Q: A glycine, with no side chain to offer, sits amid this site on the small subunit of nitrite reductase (NADH) from Actinomycetes. What meets it?

The target sequence: MSWVTVGHVRDLTPGEGRTFVVDGHQIAVFLLPDGSLRATAAVCPHKGGPLADGQIDSNVVVCPLHQYAFAFESGLCTTGEVEAVPVYAARLLNEEIHIRL

The starting nanobody: DVQLQASGGGSVQAGGSLRLSCVASQNILDFYSFGWYRQVPGSQRERVALIVGSRTFYAGSVEGRFTISRDNAKNSIYLQMNNLKPEDSAVYYCRAVNDNGYWGQGTQVTVSS

The predicted pose of the binder on its target:
């Protein structure tokens, strides 16, 4: 279990997500309106929707394809019986975005 | 745990300036995003400024008048408030976030017409 650099904070906007690829993983990183970071797998487990393009609030991301919501804390779907999305610890360090794989 | 000490509030006439300071208890500025929020009685706290690394973001009502900045050597975040208006009167709070969020104590800003 180790921290890896996935990108730079200049690529993020509050209230939005961005997809990064690191070590063969597609990772969605979200900058919440309060400036905190959240990270999930980029691909929705239902039918492959792009989670980084989903609407967010402080607790969930909503996949844009079929509007399933996934909790940032657990990856669990809160709106239906869809398998959980992987979630990752995320942190800011010296302008860099780090996640723990 | 992170502790934050906000200061610099006071009373000023409309058109005046104030500078708020928020001092963190540890060397955390590289690991956290910081924001300034304000609250009037009966309302929720409103974010007025946010700094993420070197990037800054502002509420529309304060853009061009307020500037958030950081001084890593002093573990401090600042809010320079220029051309103050009576509607800027509020208790101002600093906040630090990464995986957890921490609030400083409030500092009162009062702008008289």
């Amino acid at each position: 279990m180790s921290w890896v650099t996935v990108g730079h904070v200049r690529d993020l906007t509050p209230g939005e997500g961005r997809t990064f690829v690191v070590d063969g993983h597609q990772i969605a990183v979200f900058l919440l309106p309060d400036g905190s970071l959240r990270a999930t797998a980029a691909v929705c487990p239902h039918k492959g929707g792009p989670l980084a393009d989903g609407q967010i609030d402080s607790n969930v991301v909503v996949c844009p394809l079929h509007q399933y919501a996934f909790a940032f804390e657990s990856g669990l779907c809160t709106t239906g019986e869809v398998e959980a999305v992987p979630v990752y610890a995320a942190r800011l360090l010296n302008e860099e975005i780090h996640i723990r794989l | 745990d992170v502790q934050l000490q906000a200061s610099g509030g006071g009373s000023v006439q409309a058109g005046g300036s104030l500078r708020l300071s928020c001092v963190a208890s540890q060397n955390i500025l590289d690991f956290y995003s910081f924001g300034w929020y304000r609250q009037v009685p009966g309302s929720q706290r409103e974010r007025v400024a946010l700094i993420v690394g070197s990037r800054t973001f502002y509420a529309g009502s304060v853009e061009g008048r307020f500037t958030i900045s950081r001084d890593n050597a002093k573990n401090s975040i600042y809010l320079q408030m220029n051309n103050l208006k009576p509607e800027d009167s509020a208790v101002y709070y600093c906040r630090a976030v990464n995986d957890n969020g921490y609030w400083g104590q409030g500092t009162q800003v009062t702008v008289s017409s």

A: The nanobody's Ser33, in CDR1, meets that residue, the target's Gly35. Nearby on the target are Asp34 and the nonpolar Val9, Leu12, Leu31, Leu37 and Leu92. All structures and binding changes here are predictions, not measurements. Numbering runs sequentially along each chain, with no antibody scheme. Substitutions are always in the nanobody, and each mutant is compared with the working design, the best so far.

Q: What happens with leucine in place of Ser33, which lies against the target's Gly35 and hydrogen-bonds to its backbone?

A: Predicted binding is far weaker, and the mutant cannot be placed reliably on the target. Leucine has no hydroxyl for that bond and probably lacks room so close to the target's backbone. Serine stays.

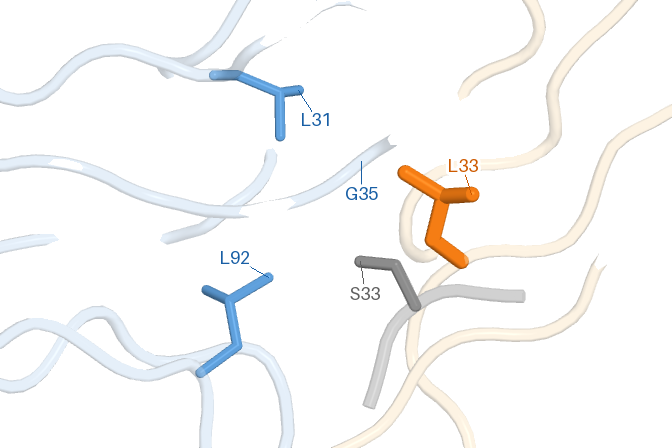
Leucine in place of Ser33 near the target's Leu31, Gly35 and Leu92, with the old side chain gray, the new one orange and target residues blue. Dashes in these pictures mark polar contacts in a single prediction; only those that persist from model to model count as bonds in the text.

Q: And tyrosine in place of Phe31, a CDR1 residue resting on the target's Leu93?

A: Computed binding is essentially unchanged. The ring still rests on Leu93, and the added hydroxyl appears to find no partner. The working design keeps phenylalanine.

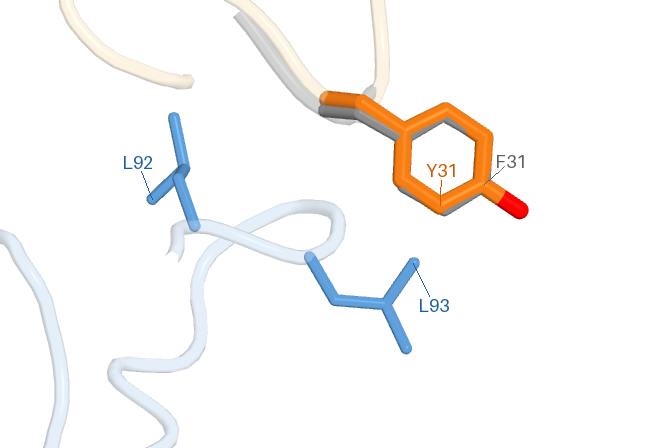
Tyrosine in place of Phe31, beside the target's Leu92 and Leu93.

Q: In CDR2, Val52 touches the target's Val9 and Leu31. What about phenylalanine in place of Val52?

A: This is predicted to stabilize the complex, and the mutant becomes the working design. The ring keeps both contacts and also reaches the target's Leu12, Leu37 and Leu92, although the nanobody's Leu50 loses touch with Asp34. Phenylalanine likely fills a hydrophobic pocket that valine only partly occupies, burying more nonpolar surface.

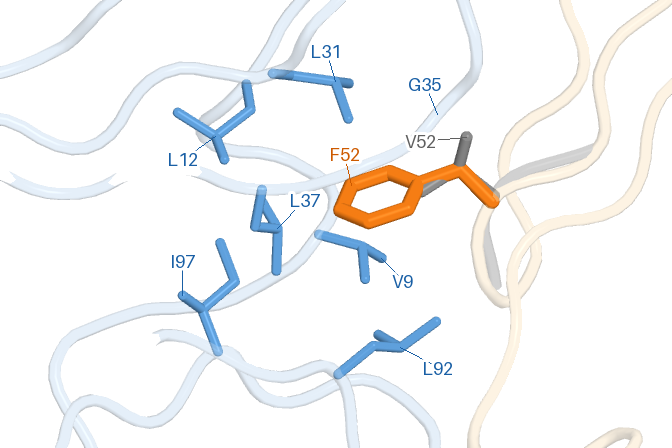
Phenylalanine in place of Val52, among the target's Val9, Leu12, Leu31, Leu37 and Leu92.

Q: Take histidine in place of Asp30, lysine in place of Arg95 and histidine in place of Val97. What do the old residues do, and how does the mutant fare?

A: Asp30 touches the target's Asn94, with a hydrogen bond between their backbones. In CDR3, Arg95 forms a salt bridge with the target's Asp34, and Val97 lies along Asp34, Gly35 and Ser36. Computed binding goes down, so none is kept.

Lys95 preserves the salt bridge, His97 adds a hydrogen bond to Asp34's backbone, and the nanobody's Tyr32 gains contact with Ser36 and Leu37. However, His30 has no lasting contact and Phe31 leaves Leu93. Those losses may outweigh the gains, but no one substitution can be blamed.

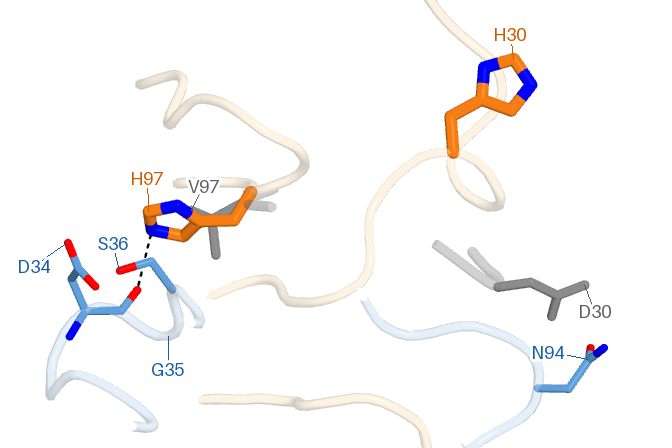
Histidine in place of both Val97 and Asp30, with the target's Asp34, Gly35, Ser36 and Asn94.

Q: How about tyrosine in place of Phe31, arginine in place of Ser54 and methionine in place of Asn98?

A: Phe31 rests on the target's Leu93, Ser54 hydrogen-bonds to Glu95 through both backbone and side chain, and Asn98 grazes Ser36 and Arg38. The set is predicted to destabilize the complex greatly and is dropped.

Arg54 keeps the backbone bond and lies against Glu95, but forms no salt bridge despite the opposite charges. Tyr31 and Met98 make no steady contact, and the nanobody's Val97 slips off Asp34 and Gly35. Since Tyr31 alone is neutral, the cause probably involves the other substitutions.

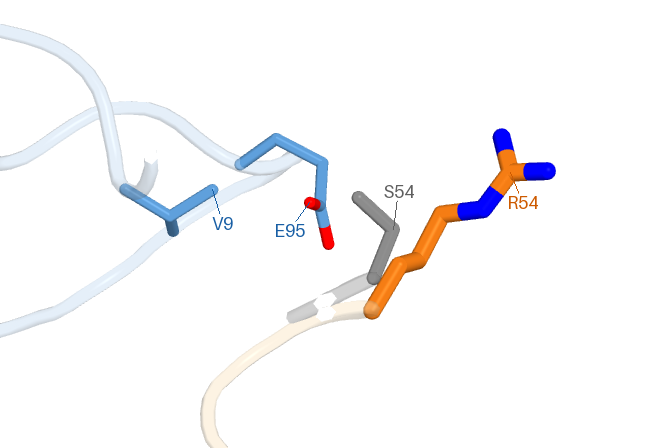
Arginine in place of Ser54, near the target's Val9 and Glu95.

Q: What of tyrosine in place of Asp30, isoleucine in place of Phe52 and methionine in place of Arg55?

A: Asp30 meets the target's Asn94, and Phe52 fills the pocket. Arg55 lies against Val9 and Arg10 and hydrogen-bonds to their backbones and that of Leu12. Computed binding drops sharply, and the working design stands.

Tyr30 loses Asn94, Ile52 reaches only Leu31, and Met55 keeps its packing without the hydrogen bonds. The nanobody's Leu50 regains Asp34. An underfilled pocket is a plausible cause, though the effects cannot be separated.

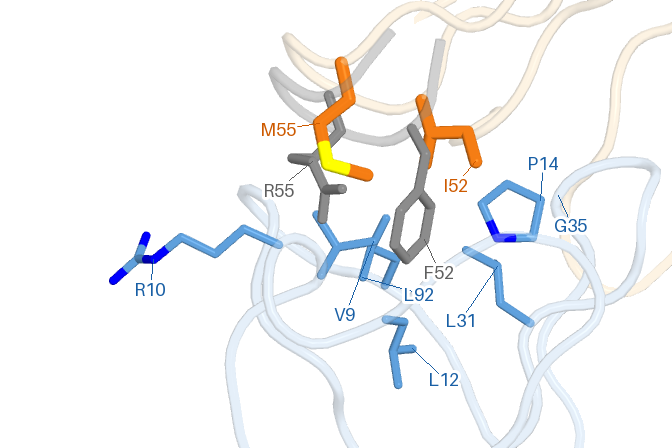
Isoleucine in place of Phe52 and methionine in place of Arg55, near the target's Val9, Arg10, Leu12 and Leu31.

Q: Suppose aspartate in place of Ser33, leucine in place of Phe52 and leucine in place of Arg95, at the contacts with the target's Gly35, pocket and Asp34?

A: Predicted binding is much weaker, with no trustworthy arrangement of the two proteins, so all are discarded. Leucine at 95 cannot form a salt bridge, leucine at 52 is smaller than the ring, and Asp33 would bring negative charge near the target's Asp34. Any of these might contribute.

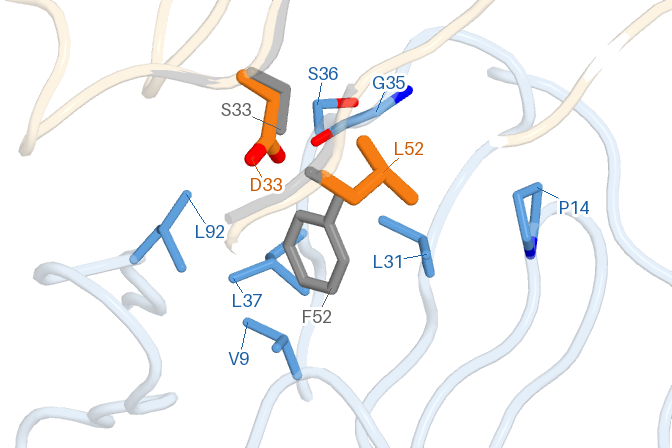
Leucine in place of Phe52 and aspartate in place of Ser33, laid onto the earlier design's pose near the target's Val9, Leu31, Gly35 and Leu37.

Q: And lysine in place of Leu50, arginine in place of Ser54 and lysine in place of Arg95?

A: Leu50, in CDR2, sits against the target's Pro14 and Gly35, while Ser54 bonds to Glu95 and Arg95 pairs with Asp34. Computed binding falls a long way, and nothing carries forward. The binding geometry is uncertain, but burying lysine's charge against proline and glycine could be costly. The other substitutions also appear in earlier weakened mutants, so they remain suspects.

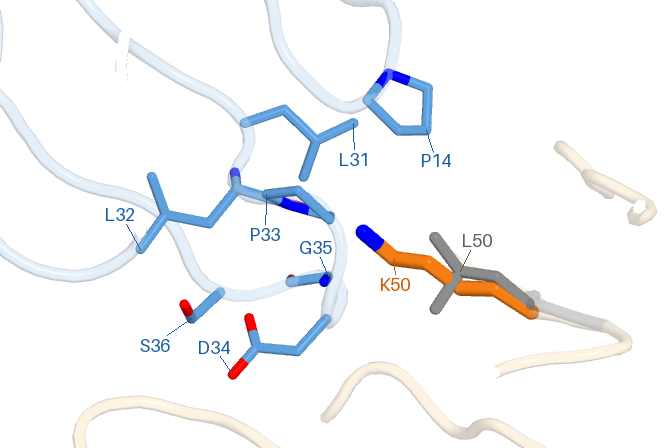
Lysine in place of Leu50, laid onto the earlier design's pose near the target's Pro14, Asp34 and Gly35.

Q: What about phenylalanine in place of Leu29, lysine in place of Arg55 and isoleucine in place of Thr56?

A: Leu29 and Thr56 have no regular contact with the target, whereas Arg55 bonds to the backbone of its Val9, Arg10 and Leu12. Predicted binding is stronger, and all of these enter the working design.

Phe29 and Ile56 remain off the target, and Lys55 only touches Val9. The nanobody's Tyr32 now hydrogen-bonds to the backbone of the target's Leu37 and nestles against Leu37 and Leu92, while Asp30 and Phe31 release Asn94 and Leu93. CDR1 may be settling into a better position, but the contacts do not fully explain the gain or single out a substitution.

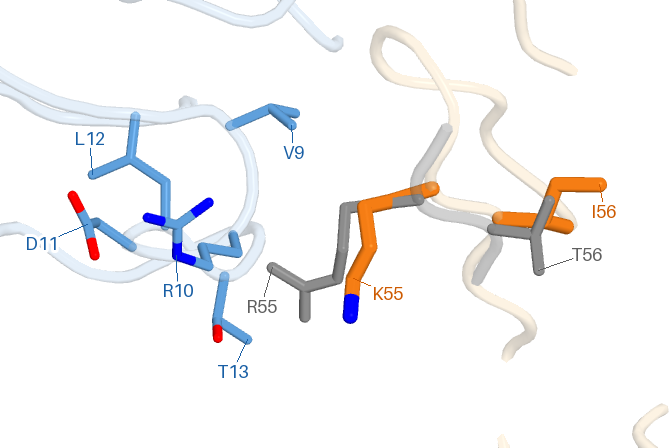
Lysine in place of Arg55 and isoleucine in place of Thr56, beside the target's stretch from Val9 to Thr13.

Q: What follows from proline in place of Tyr32, asparagine in place of Ser33 and histidine in place of Phe57?

A: Tyr32 holds the target's Leu37 and Leu92, Ser33 bonds to Gly35, and Phe57, in CDR2, covers Thr13 and Pro14. The combination is predicted to destabilize the complex severely and is set aside. No dependable structure emerges. Proline removes an aromatic ring and constrains the backbone, asparagine may crowd Gly35, and histidine offers Pro14 a more polar face.

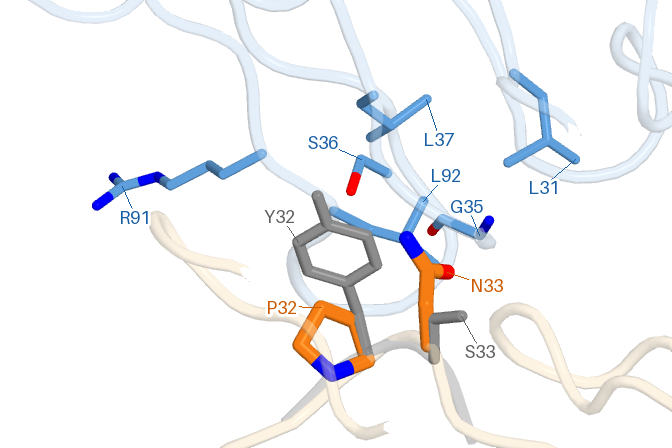
Proline in place of Tyr32 and asparagine in place of Ser33, laid onto the earlier design's pose near the target's Gly35, Leu37 and Leu92.

Q: Consider leucine in place of Phe29, alanine in place of Phe52 and threonine in place of Ile56. Of the old residues, only Phe52 steadily touches the target, in the pocket. What results?

A: Computed binding goes down steeply, the placement is unreliable, and the working design is retained. Leu29 and Thr56 restore residues that earlier designs tolerate, so suspicion falls mainly on alanine, whose methyl group would leave the pocket largely empty.

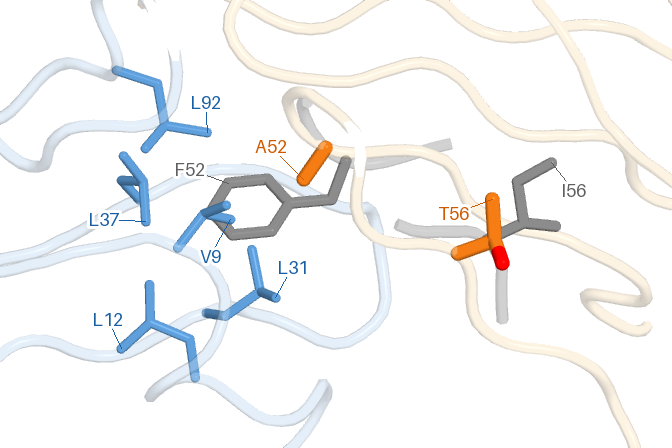
Alanine in place of Phe52 and threonine in place of Ile56, with the target's Val9, Leu12, Leu31, Leu37 and Leu92.

Q: And tyrosine in place of Leu50, lysine in place of Ser54 and lysine in place of Phe57?

A: Leu50 and Phe57 share the target's Pro14, also touching Gly35 and Thr13 respectively, and Ser54 bonds to Glu95. Predicted binding is far weaker, without a credible model of the complex, and none is adopted. Tyrosine may be too bulky, and the lysines trade a small hydroxyl and a flat ring for flexible, charged chains.

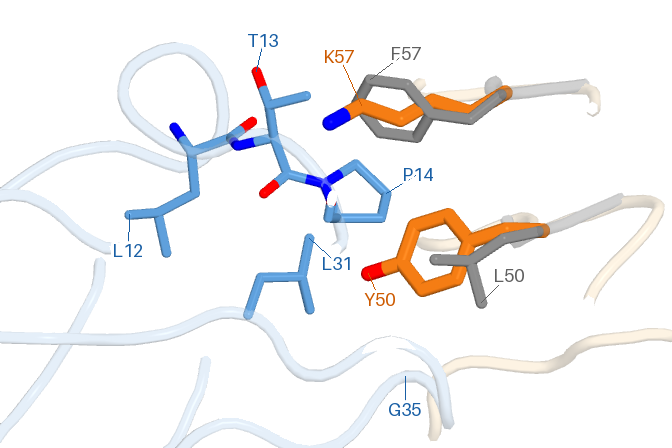
Tyrosine in place of Leu50 and lysine in place of Phe57, laid onto the earlier design's pose near the target's Thr13, Pro14 and Gly35.

Q: What does valine in place of Ser33 do on its own, where serine bonds to the target's Gly35?

A: It is predicted to destabilize the complex greatly, leaving the nanobody's position in doubt. Valine is smaller than leucine, but it too lacks the hydroxyl, and its branch may crowd the target's backbone. Serine remains.

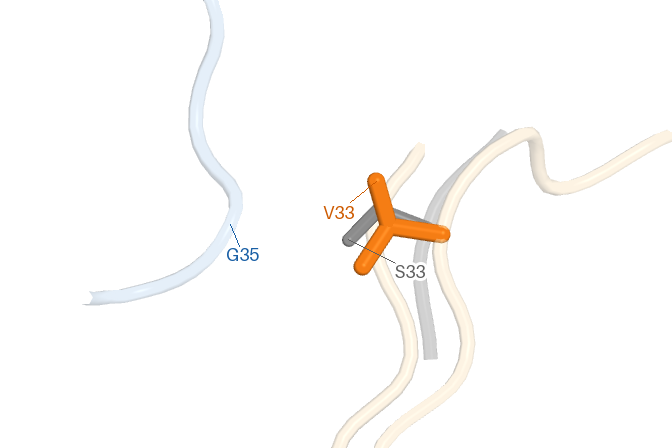
Valine in place of Ser33, facing the target's Gly35.

Q: And glycine in place of Phe52, whose ring contacts the target's Val9, Leu12, Leu31, Leu37 and Leu92?

A: Computed binding plunges, and no convincing complex is found. Glycine would vacate the pocket and could loosen CDR2. As a lone substitution, it supports the view that this side chain anchors the interface. Phenylalanine stays.

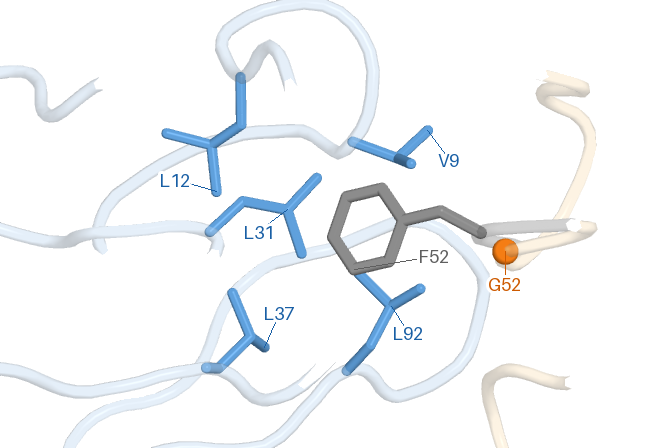
Glycine in place of Phe52, laid onto the earlier design's pose among the target's Val9, Leu12, Leu31, Leu37 and Leu92.

Q: How about serine in place of Leu50, leucine in place of Gly53 and isoleucine in place of Phe57?

A: Leu50 and Phe57 flank the target's Pro14, and Gly53 just brushes Val9, Leu92 and Glu95. Predicted binding is much weaker, with the geometry unresolved, so these are left behind. Serine and isoleucine probably cover Pro14 less well, and leucine may not fit where glycine sits.

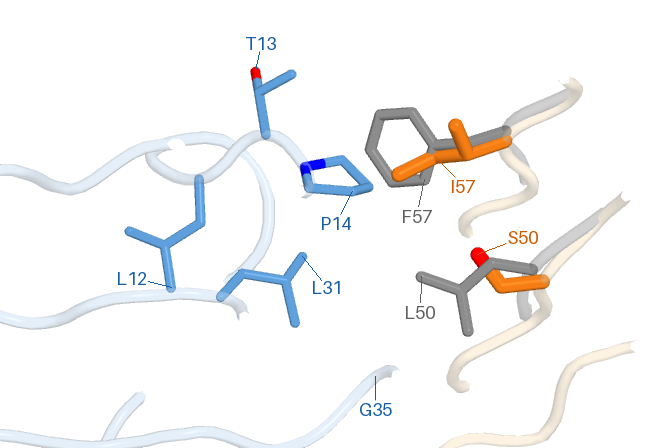
Isoleucine in place of Phe57 and serine in place of Leu50, laid onto the earlier design's pose near the target's Thr13, Pro14 and Gly35.

Q: What about glutamine in place of Tyr32, threonine in place of Ser33 and valine in place of Leu50?

A: Tyr32 meets the target's Leu37 and Leu92, Ser33 meets Gly35, and Leu50 spans Pro14 and Gly35. Computed binding goes far down, no placement is dependable, and the working design is unchanged. Glutamine lacks the ring, valine has less reach, and threonine keeps a hydroxyl but adds a methyl that may not fit. Their separate effects are unknown.

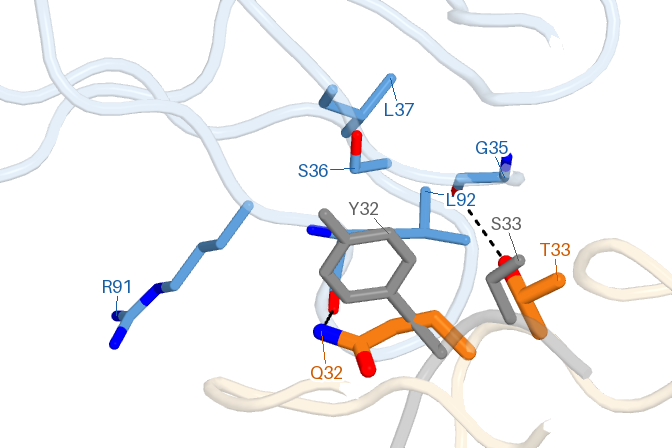
Glutamine in place of Tyr32 and threonine in place of Ser33, near the target's Gly35, Leu37 and Leu92.

Q: Which design is best overall?

A: The one with phenylalanine in place of both Leu29 and Val52, lysine in place of Arg55 and isoleucine in place of Thr56. Its predicted binding is far stronger than the starting nanobody's, and its interface is modelled with confidence.

Its sequence: DVQLQASGGGSVQAGGSLRLSCVASQNIFDFYSFGWYRQVPGSQRERVALIFGSKIFYAGSVEGRFTISRDNAKNSIYLQMNNLKPEDSAVYYCRAVNDNGYWGQGTQVTVSS

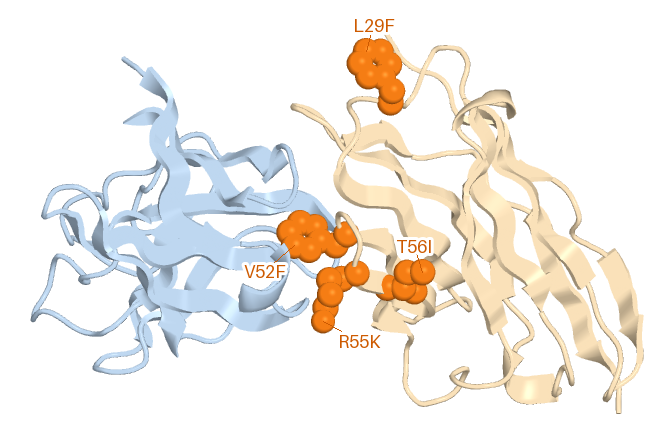
The whole final complex, with the target pale blue, the nanobody pale orange and side chains that differ from the start as orange spheres.

Q: What does this target want from a binder?

A: The predictions favor a large hydrophobic ring at nanobody position 52, filling the pocket of the target's Val9, Leu12, Leu31, Leu37 and Leu92, and a small serine at 33, bonding to Gly35's backbone. Single substitutions support both.

On less direct evidence, they favor aromatic Tyr32 against the target's Leu37 and Leu92, nonpolar Leu50 and Phe57 around its Pro14, and Ser54 bonding to its Glu95. Positively charged Arg95 pairs with the target's Asp34, which the nanobody's framework Tyr37 also contacts.

They argue against shrinking position 52 or enlarging 33 and, more tentatively, against putting charge beside the target's Pro14 or long basic side chains at 54.